Client: What is the starting design, and how does it sit on its target?

Consultant: It is a nanobody against a bacterial YCII-related domain-containing protein. All structures and outcomes here are computed, with each effect resting on a model's assessment of the interface rather than a measurement.

Client: The target sequence is MYLFLVNYKKPLEEVEKNLEAHRAYLDKYYSLKKFIFSGRRNPRTGGCILCNASNEAEVKAIIKEDPFYFKGIADYEILDISLTKYAAGFEKFL

The starting nanobody is QVQLVESGGGSVQAGGSLRLSCAASGYSLSTYDIGWFRQAPGKEREGVAALFTATGGTYYADSVKGRFTVSLDNAKNTVYLQMNSLKPEDTALYYCAAYDLDSPGPGVEENADYWGQGTQVTVSA

Co-folded model of the target and the binder:
């Protein structure tokens, strides 16, 4: 299980110009059942994405398709997480 | 050493179609991400399309979305840019660029490892 911390490198104006393309990217990977959730952080310095991928190579390939990443609008920090506990019903995303 | 050669440019009337080719020698394009860029006279070079070969994913700039399609033919080691419903504002010198898999990708032209020479596209009103 991988948690992405998406950290903006550009002003919010530039982020907002690319938000529609970013959301289309998110929709693709939700439909492929790779993304479990995504959200905006408070304060608005970036977002996060929870990704169920098999390995780091797959994760890097997924990240490269994000317009925020390949246009240099945001950096990604990747946390590789071994789940030890979770709420009932979360199993359907595993 | 990687070499990229664009071809397929030319003159066409508005509403017409062209298919650009970017052929590689010295290595397989399937191990690189590919960007298509264009530069009109007096303007900055802009990215118009991208192919992420590891996933088969694509990206298109808003100005060309729905009209342009990027694809890879592994057997011919060639990337294509199919350009339909061409407009006079598509007139430009078109370049392909190859990006190592460790590169951030084709949205930033400075990160390209290899560039083609360009092929001219001219669209008449």
């Amino acid at each position: 299980m991988y948690l992405f911390l998406v950290n903006y490198k550009k002003p919010l104006e530039e982020v907002e110009k690319n938000l529609e393309a970013h959301r289309a990217y998110l929709d693709k990977y939700y439909s492929l059942k790779k993304f479990i959730f995504s959200g905006r952080r408070n304060p608005r310095t970036g977002g996060c994405i929870l990704c169920n991928a098999s390995n780091e190579a797959e994760v890097k390939a997924i990240i490269k398709e994000d317009p925020f990443y390949f246009k240099g609008i945001a950096d990604y920090e990747i946390l590789d997480i071994s789940l030890t506990k979770y709420a009932a019903g979360f199993e359907k995303f595993l | 050493q990687v070499q990229l050669v664009e071809s397929g440019g030319g003159s066409v009337q508005a509403g017409g179609s062209l298919r650009l080719s970017c052929a590689a020698s010295g290595y397989s394009l399937s191990t690189y991400d590919i960007g298509w860029f264009r530069q009109a006279p007096g303007k900055e070079r802009e990215g118009v399309a991208a192919l992420f070969t590891a996933t088969g994913g694509t990206y298109y700039a808003d100005s060309v979305k729905g009209r342009f399609t990027v694809s890879l033919d592994n057997a011919k080691n060639t990337v294509y840019l199919q350009m339909n419903s061409l407009k006079p504002e598509d007139t430009a010198l078109y370049y392909c660029a190859a990006y190592d898999l460790d590169s951030p990708g084709p949205g930033v032209e400075e990160n390209a490892d290899y560039w083609g020479q360009g092929t001219q596209v001219t669209v008449s009103a």

Consultant: Numbering runs sequentially along each chain, without an antibody scheme. The nanobody sits on a largely helical stretch from the target's Ala61 to Lys71. Its CDR1 supplies a salt bridge from Asp33 to the target's Lys64. CDR2 packs against the stretch through Phe52, Thr55 and Tyr59, while CDR3 adds backbone hydrogen bonds and packing.

Client: The binder's Gly57, in CDR2, only grazes the target's Lys28 and Glu65. Is glycine 57 to arginine favourable for binding?

Consultant: No, it is predicted to be very unfavourable, and no reliable pose emerges. There may be too little room for a long side chain. The starting design remains the running best.

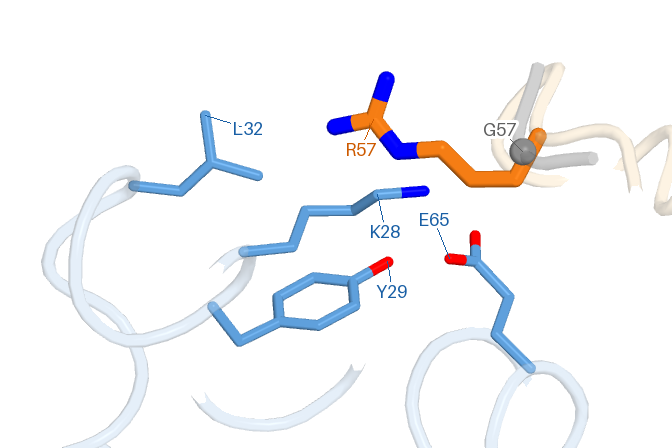
Glycine 57 to arginine near the target's Lys28 and Glu65, with the old residue gray, the new one orange and target residues blue. Throughout, dashed lines are the polar contacts of just the one model drawn; the description keeps to bonds found in a majority of the models.

Client: In CDR3, Gly107 shares a backbone hydrogen bond with the target's Phe70. True or false: glycine 107 to aspartate weakens binding.

Consultant: False; predicted binding barely shifts, and the swap is not kept. Asp107 packs against the target's Phe70 and Lys71 and forms a salt bridge with the latter, perhaps just offsetting the lost hydrogen bond.

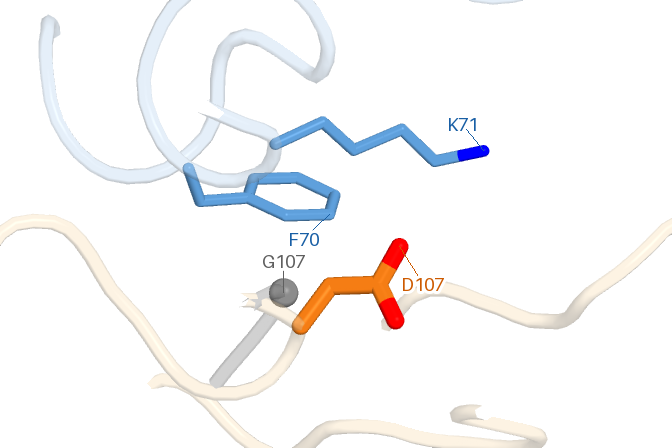
Glycine 107 to aspartate beside the target's Phe70 and Lys71.

Client: CDR3's Pro104 rests on the target's Tyr69, and Val108 on its Lys71. Is proline 104 to phenylalanine with valine 108 to lysine an upgrade?

Consultant: No, it is a predicted downgrade, with no dependable pose. Lysine beside the target's Lys71 could be repelled, or phenylalanine could be too bulky; this trial cannot separate them.

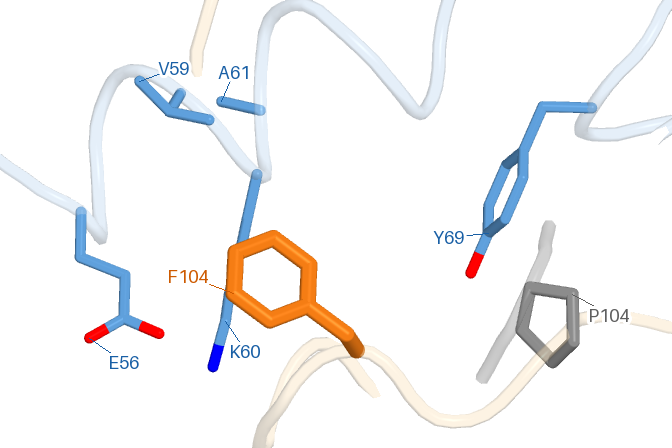
Proline 104 to phenylalanine, overlaid on the earlier pose near the target's Lys60 and Tyr69.

Client: The binder's Tyr59 lies against the target's Pro67, Phe70 and Lys71, hydrogen-bonding to that lysine. In CDR3, Asp100 brushes the target's Lys64, and Leu101's backbone bonds to it. With tyrosine 59 to glycine, aspartate 100 to serine and leucine 101 to asparagine, would binding stay the same?

Consultant: No, it is expected to fall sharply, and the model cannot place the binder with confidence. Stripping the ring from a hydrophobic patch is a plausible cause, though the other swaps may contribute.

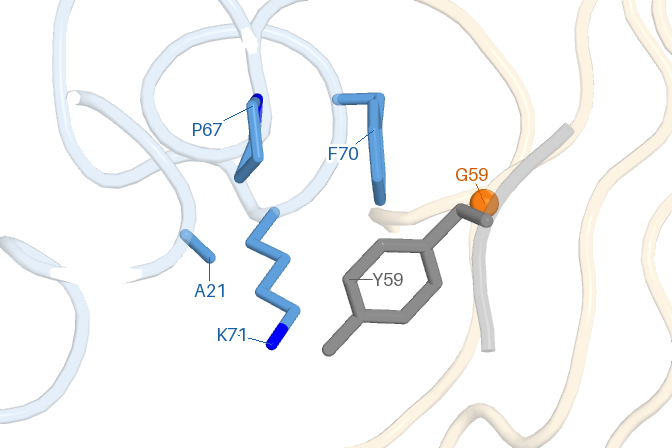
Tyrosine 59 to glycine beside the target's Pro67, Phe70 and Lys71.

Client: Report the expected outcome of tyrosine 59 to lysine, leucine 101 to isoleucine and glycine 107 to proline, which alter that ring and the residues whose backbones bond to the target's Lys64 and Phe70.

Consultant: Binding is likely much impaired, and the pose is uncertain. Lys59 would bring positive charge near the target's Lys71, but no swap is isolated.

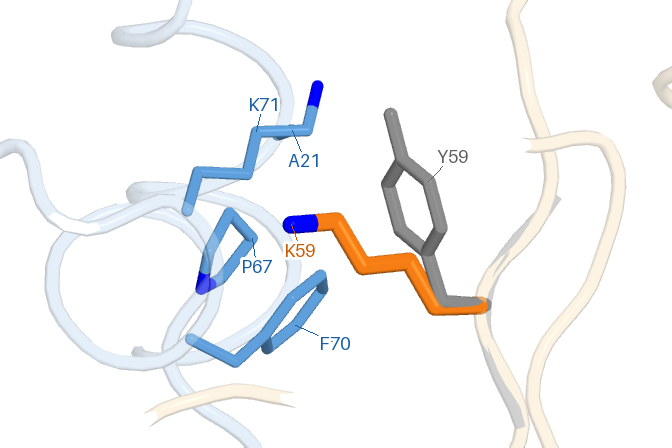
Tyrosine 59 to lysine, overlaid on the earlier pose by the target's Pro67, Phe70 and Lys71.

Client: The binder's Asp33 and Ser103's backbone both hold the target's Lys64, while Tyr59 covers its Pro67 patch. Are aspartate 33 to asparagine, tyrosine 59 to arginine and serine 103 to glutamate favourable together?

Consultant: No, the prediction is strongly unfavourable, without a trustworthy pose. The binder gives up a salt-bridging charge and an aromatic ring at once, and either could matter.

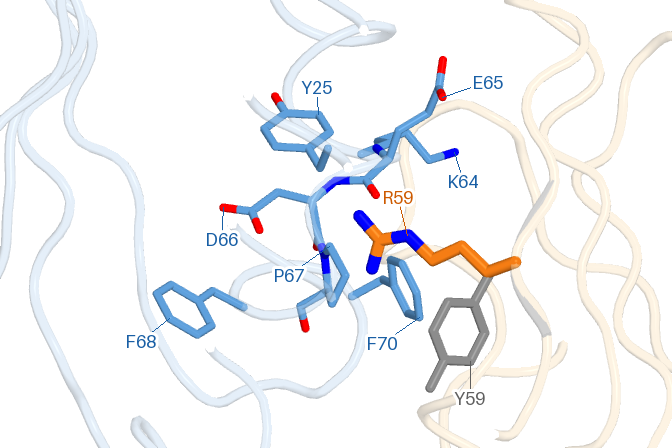
Tyrosine 59 to arginine, overlaid on the earlier pose near the target's Glu65, Pro67 and Phe70.

Client: Take Gly57 near the target's Glu65, Tyr59 on its patch and Leu101 at its Lys64. True or false: glycine 57 to aspartate, tyrosine 59 to isoleucine and leucine 101 to methionine weaken binding.

Consultant: True, it is predicted to be far weaker, with no settled pose. Asp57 may repel the target's Glu65, and isoleucine, though hydrophobic, lacks a ring's broad face.

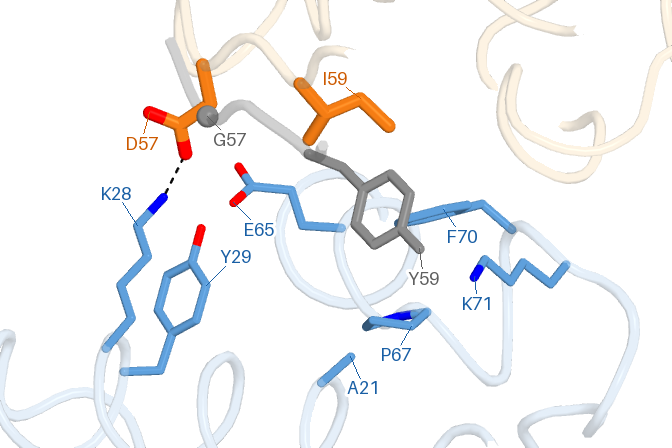
Tyrosine 59 to isoleucine and glycine 57 to aspartate, with the target's Glu65, Pro67 and Phe70.

Client: Pro104 leans on the target's Tyr69, and Gly105 hardly reaches its Lys64 and Phe70. Is proline 104 to aspartate with glycine 105 to valine an upgrade?

Consultant: Yes, it is a predicted upgrade and becomes the running best. Asp104 forms a salt bridge with the target's Lys60 and a backbone hydrogen bond to Tyr69, which Val105 only skims. The binder's Pro106 now packs against that tyrosine, and Val108 gains a backbone bond with the target's Phe70. The loop seems to settle differently, though neither swap can take sole credit.

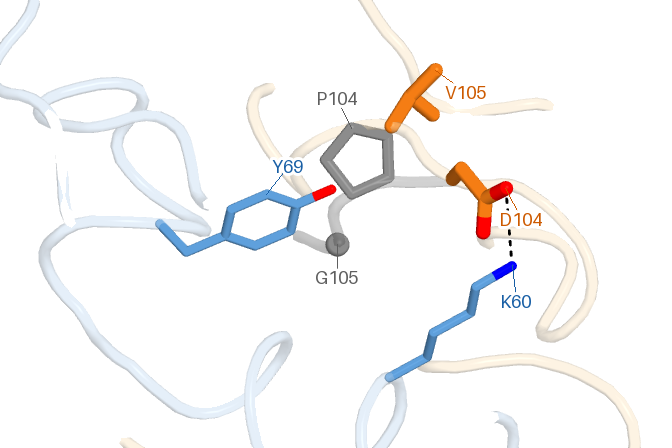
Proline 104 to aspartate and glycine 105 to valine by the target's Lys60 and Tyr69, with the old binder overlaid on the new pose.

Client: CDR2's Ala54 grazes the target's Ala61, Leu101 bonds to its Lys64, and Asp104 pairs with its Lys60. Would binding hold with alanine 54 to lysine, leucine 101 to aspartate and aspartate 104 to isoleucine?

Consultant: No, computed binding drops steeply, and no convincing pose is found. Removing the new salt bridge may contribute, as may crowding at position 54.

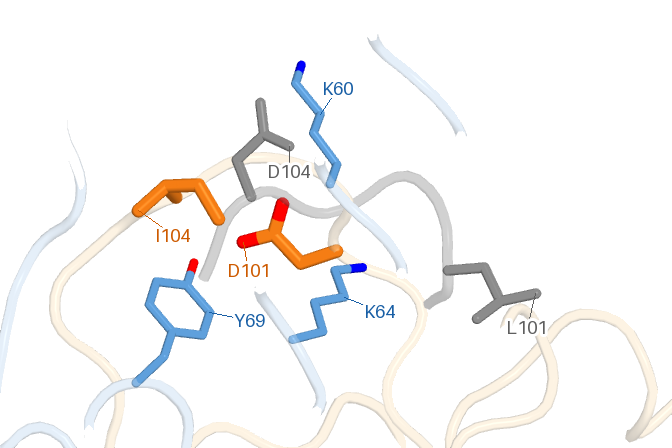
Aspartate 104 to isoleucine and leucine 101 to aspartate, overlaid on the earlier pose by the target's Lys60, Lys64 and Tyr69.

Client: Report the expected outcome of alanine 54 to isoleucine alone, at that light contact with the target's Ala61.

Consultant: Binding is likely impaired. Ile54 does pack against the alanine, but the binder's Tyr59 stops packing against the target's Lys71. The extra bulk may nudge CDR2 out of place.

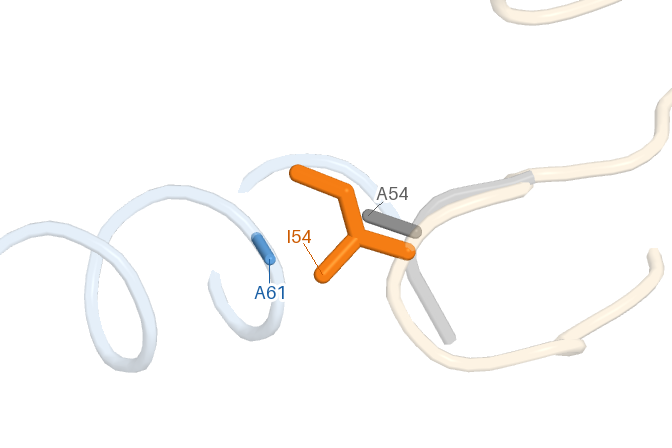
Alanine 54 to isoleucine next to the target's Ala61.

Client: In the running best, Gly107 now scarcely meets the target's Phe70. Is glycine 107 to proline favourable?

Consultant: Yes, it is predicted to be favourable, and it is carried forward. Pro107 packs against the target's Tyr69 and Phe70, and Val108 against Phe70 too, although Asp104 and Val108 lose their backbone bonds. Proline's ring plausibly suits these aromatic neighbours and stiffens the loop.

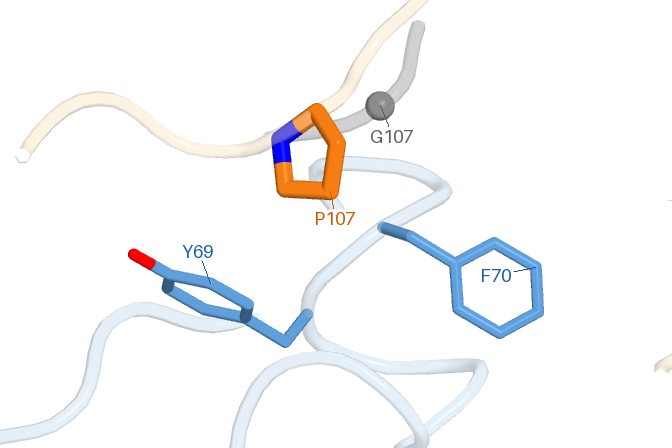
Glycine 107 to proline beside the target's Tyr69 and Phe70.

Client: Tyr59 covers the target's Pro67 and Phe70 and bonds to its Lys71; Ser103 now just brushes its Lys64. True or false: tyrosine 59 to isoleucine with serine 103 to tyrosine weakens binding.

Consultant: True, modelled binding is much weaker, and the placement is unreliable. Losing the ring at 59 again looks suspect, although Tyr103 could also crowd the loop.

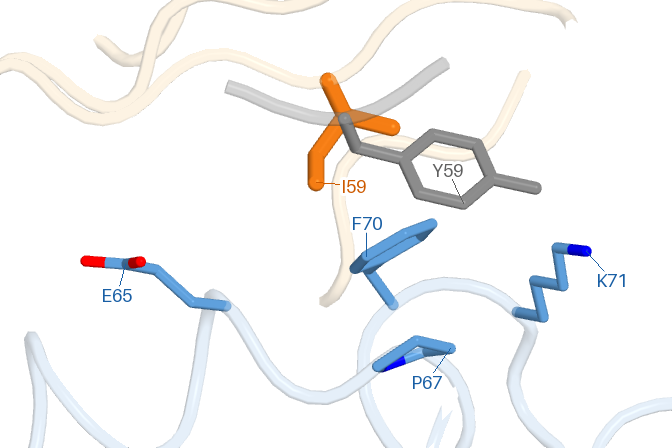
Tyrosine 59 to isoleucine near the target's Pro67, Phe70 and Lys71.

Client: Tyr59 has those same contacts, Val105 skims the target's Tyr69, and Pro107 rests on its Tyr69 and Phe70. Are tyrosine 59 to phenylalanine, valine 105 to histidine and proline 107 to glycine an upgrade?

Consultant: Yes, a predicted upgrade, making this the running best. Phe59 packs against the target's Pro67, Phe70 and Lys71, so the hydroxyl appears dispensable. His105 lies against the target's Tyr69, Gly72 and Asp75, hydrogen-bonding to Tyr69's backbone and to Asp75. Gly107 regains its backbone bond with Phe70. The binder's Asp104 also bonds to Tyr69, and Pro106 adds packing on Lys64 and Phe70, while Val108 loses its packing on Phe70. Histidine's polar ring may usefully extend the interface, but the credit is shared.

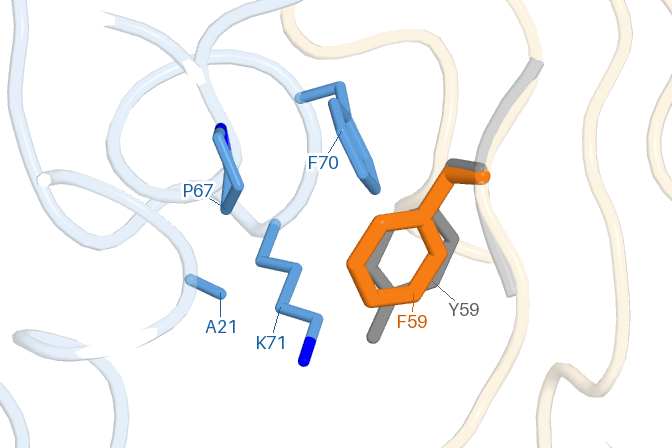
Tyrosine 59 to phenylalanine beside the target's Pro67, Phe70 and Lys71.

Client: Phe52 packs against the target's Lys64, Glu65 and Phe70, Gly57 grazes its Lys28 and Glu65, and Phe59 covers the Pro67 patch. Would phenylalanine 52 to tyrosine, glycine 57 to asparagine and phenylalanine 59 to threonine leave binding unchanged?

Consultant: No, a large decrease is expected, with no credible pose. Threonine probably covers too little of the patch, and the other swaps add polar groups where space may be tight.

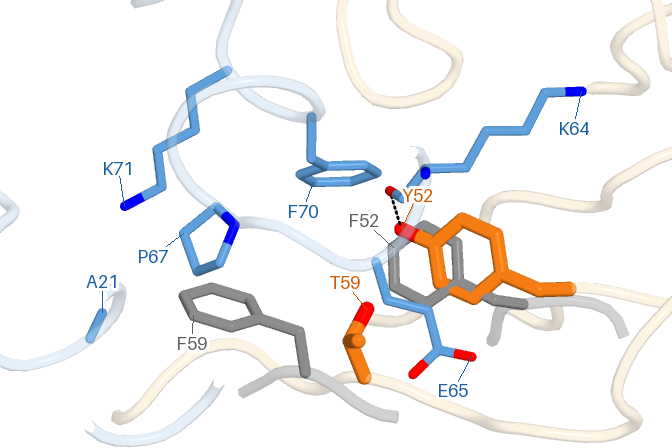
Phenylalanine 52 to tyrosine and phenylalanine 59 to threonine, with the target's Lys64, Glu65, Pro67 and Phe70.

Client: Besides Phe59 on that patch, Leu101's backbone bonds to the target's Lys64, and Asp104 to its Tyr69. Report the expected outcome of phenylalanine 59 to aspartate, leucine 101 to aspartate and aspartate 104 to leucine.

Consultant: Binding is likely severely impaired. Asp101 makes salt bridges with the target's Lys60 and Lys64, but Asp59 keeps only the Phe70 contact, and Leu104 hardly reaches Tyr69. The new charge pairs apparently cannot repay those losses.

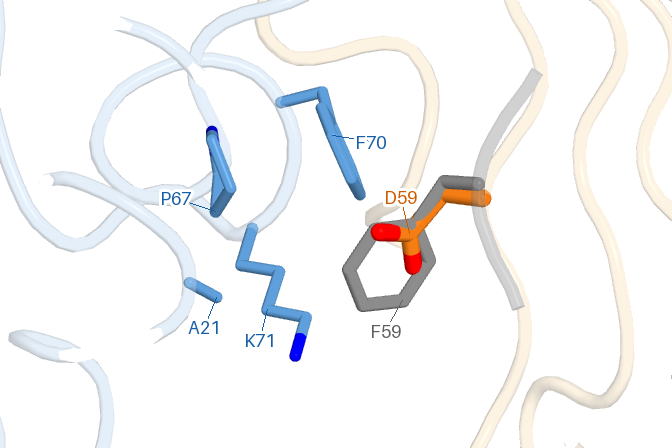
Phenylalanine 59 to aspartate by the target's Pro67, Phe70 and Lys71.

Client: Thr55 touches the target's Ala61 and bonds to its Glu65, while His105 links its Tyr69 and Asp75. Is threonine 55 to tryptophan with histidine 105 to tyrosine favourable?

Consultant: No, it is computed to be highly unfavourable, leaving the pose in doubt. Both swaps enlarge hydrogen-bonding residues, so either could spoil a close fit.

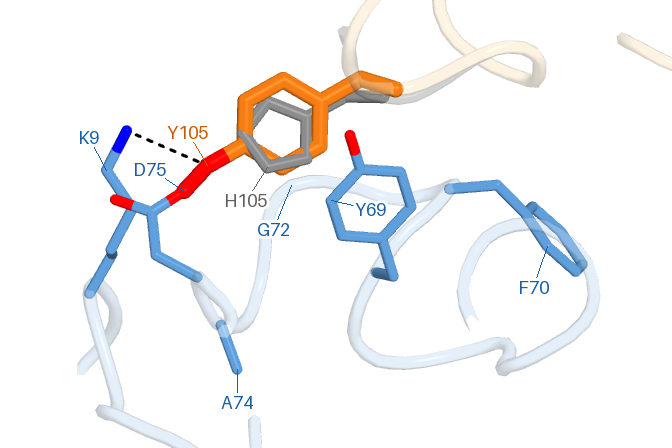
Histidine 105 to tyrosine near the target's Tyr69, Gly72 and Asp75.

Client: Pro106 nestles against the target's Lys64, Tyr69 and Phe70. True or false: proline 106 to glutamate weakens binding.

Consultant: True, predicted binding is far weaker. Glu106 pairs with the target's Lys9 but sits near its like-charged Asp75. The binder's Asp33 loses its salt bridge, Asp104 its bond to the target's Tyr69, and His105 its bond to that tyrosine's backbone. Proline probably supplies both packing and the loop's shape.

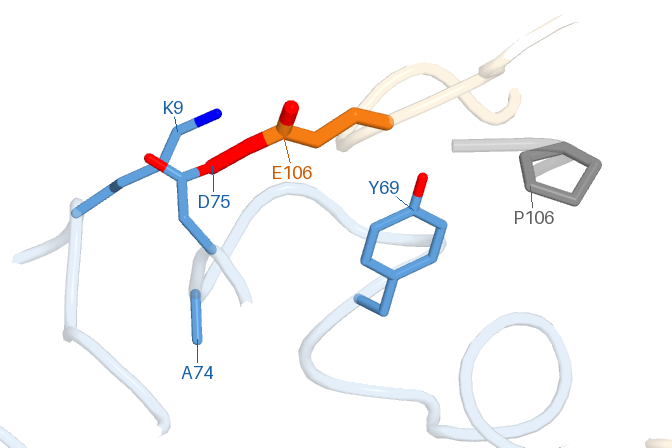
Proline 106 to glutamate near the target's Lys9, Tyr69 and Asp75, with the old binder overlaid on the new pose.

Client: Which design comes out best overall?

Consultant: The one differing from the start by Phe59, Asp104 and His105. Its predicted binding is far better, and its modelled interface is confident.

Its sequence is QVQLVESGGGSVQAGGSLRLSCAASGYSLSTYDIGWFRQAPGKEREGVAALFTATGGTFYADSVKGRFTVSLDNAKNTVYLQMNSLKPEDTALYYCAAYDLDSDHPGVEENADYWGQGTQVTVSA

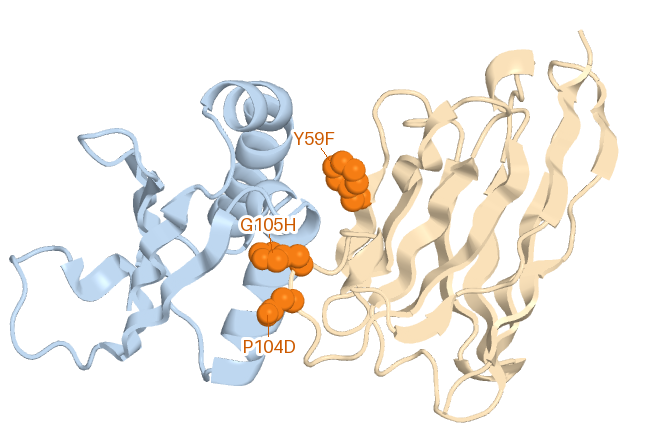
The whole final complex, with the target pale blue, the binder pale orange and side chains that differ from the start as orange spheres.

Client: What does this target want from a binder?

Consultant: The predictions favour aromatic cover for the target's Pro67, Phe70 and Lys71, supplied by phenylalanine or tyrosine at binder position 59. Every variant without a ring there fares far worse, though each carries other swaps. The best design also keeps Phe52 against the target's Lys64, Glu65 and Phe70, an acidic Asp33 for Lys64, and a small, polar Thr55 for Glu65.

In CDR3, they favour hydrogen-bonding Asp104 and His105 facing the target's Tyr69, with the histidine reaching Asp75, and a compact Pro106. Backbone bonds from Leu101, Gly107 and Val108 complete the grip, though proline also suits position 107 in one setting. They argue against bulk at 54 and 57, glutamate at 106, and trading hydrophobic packing for extra salt bridges.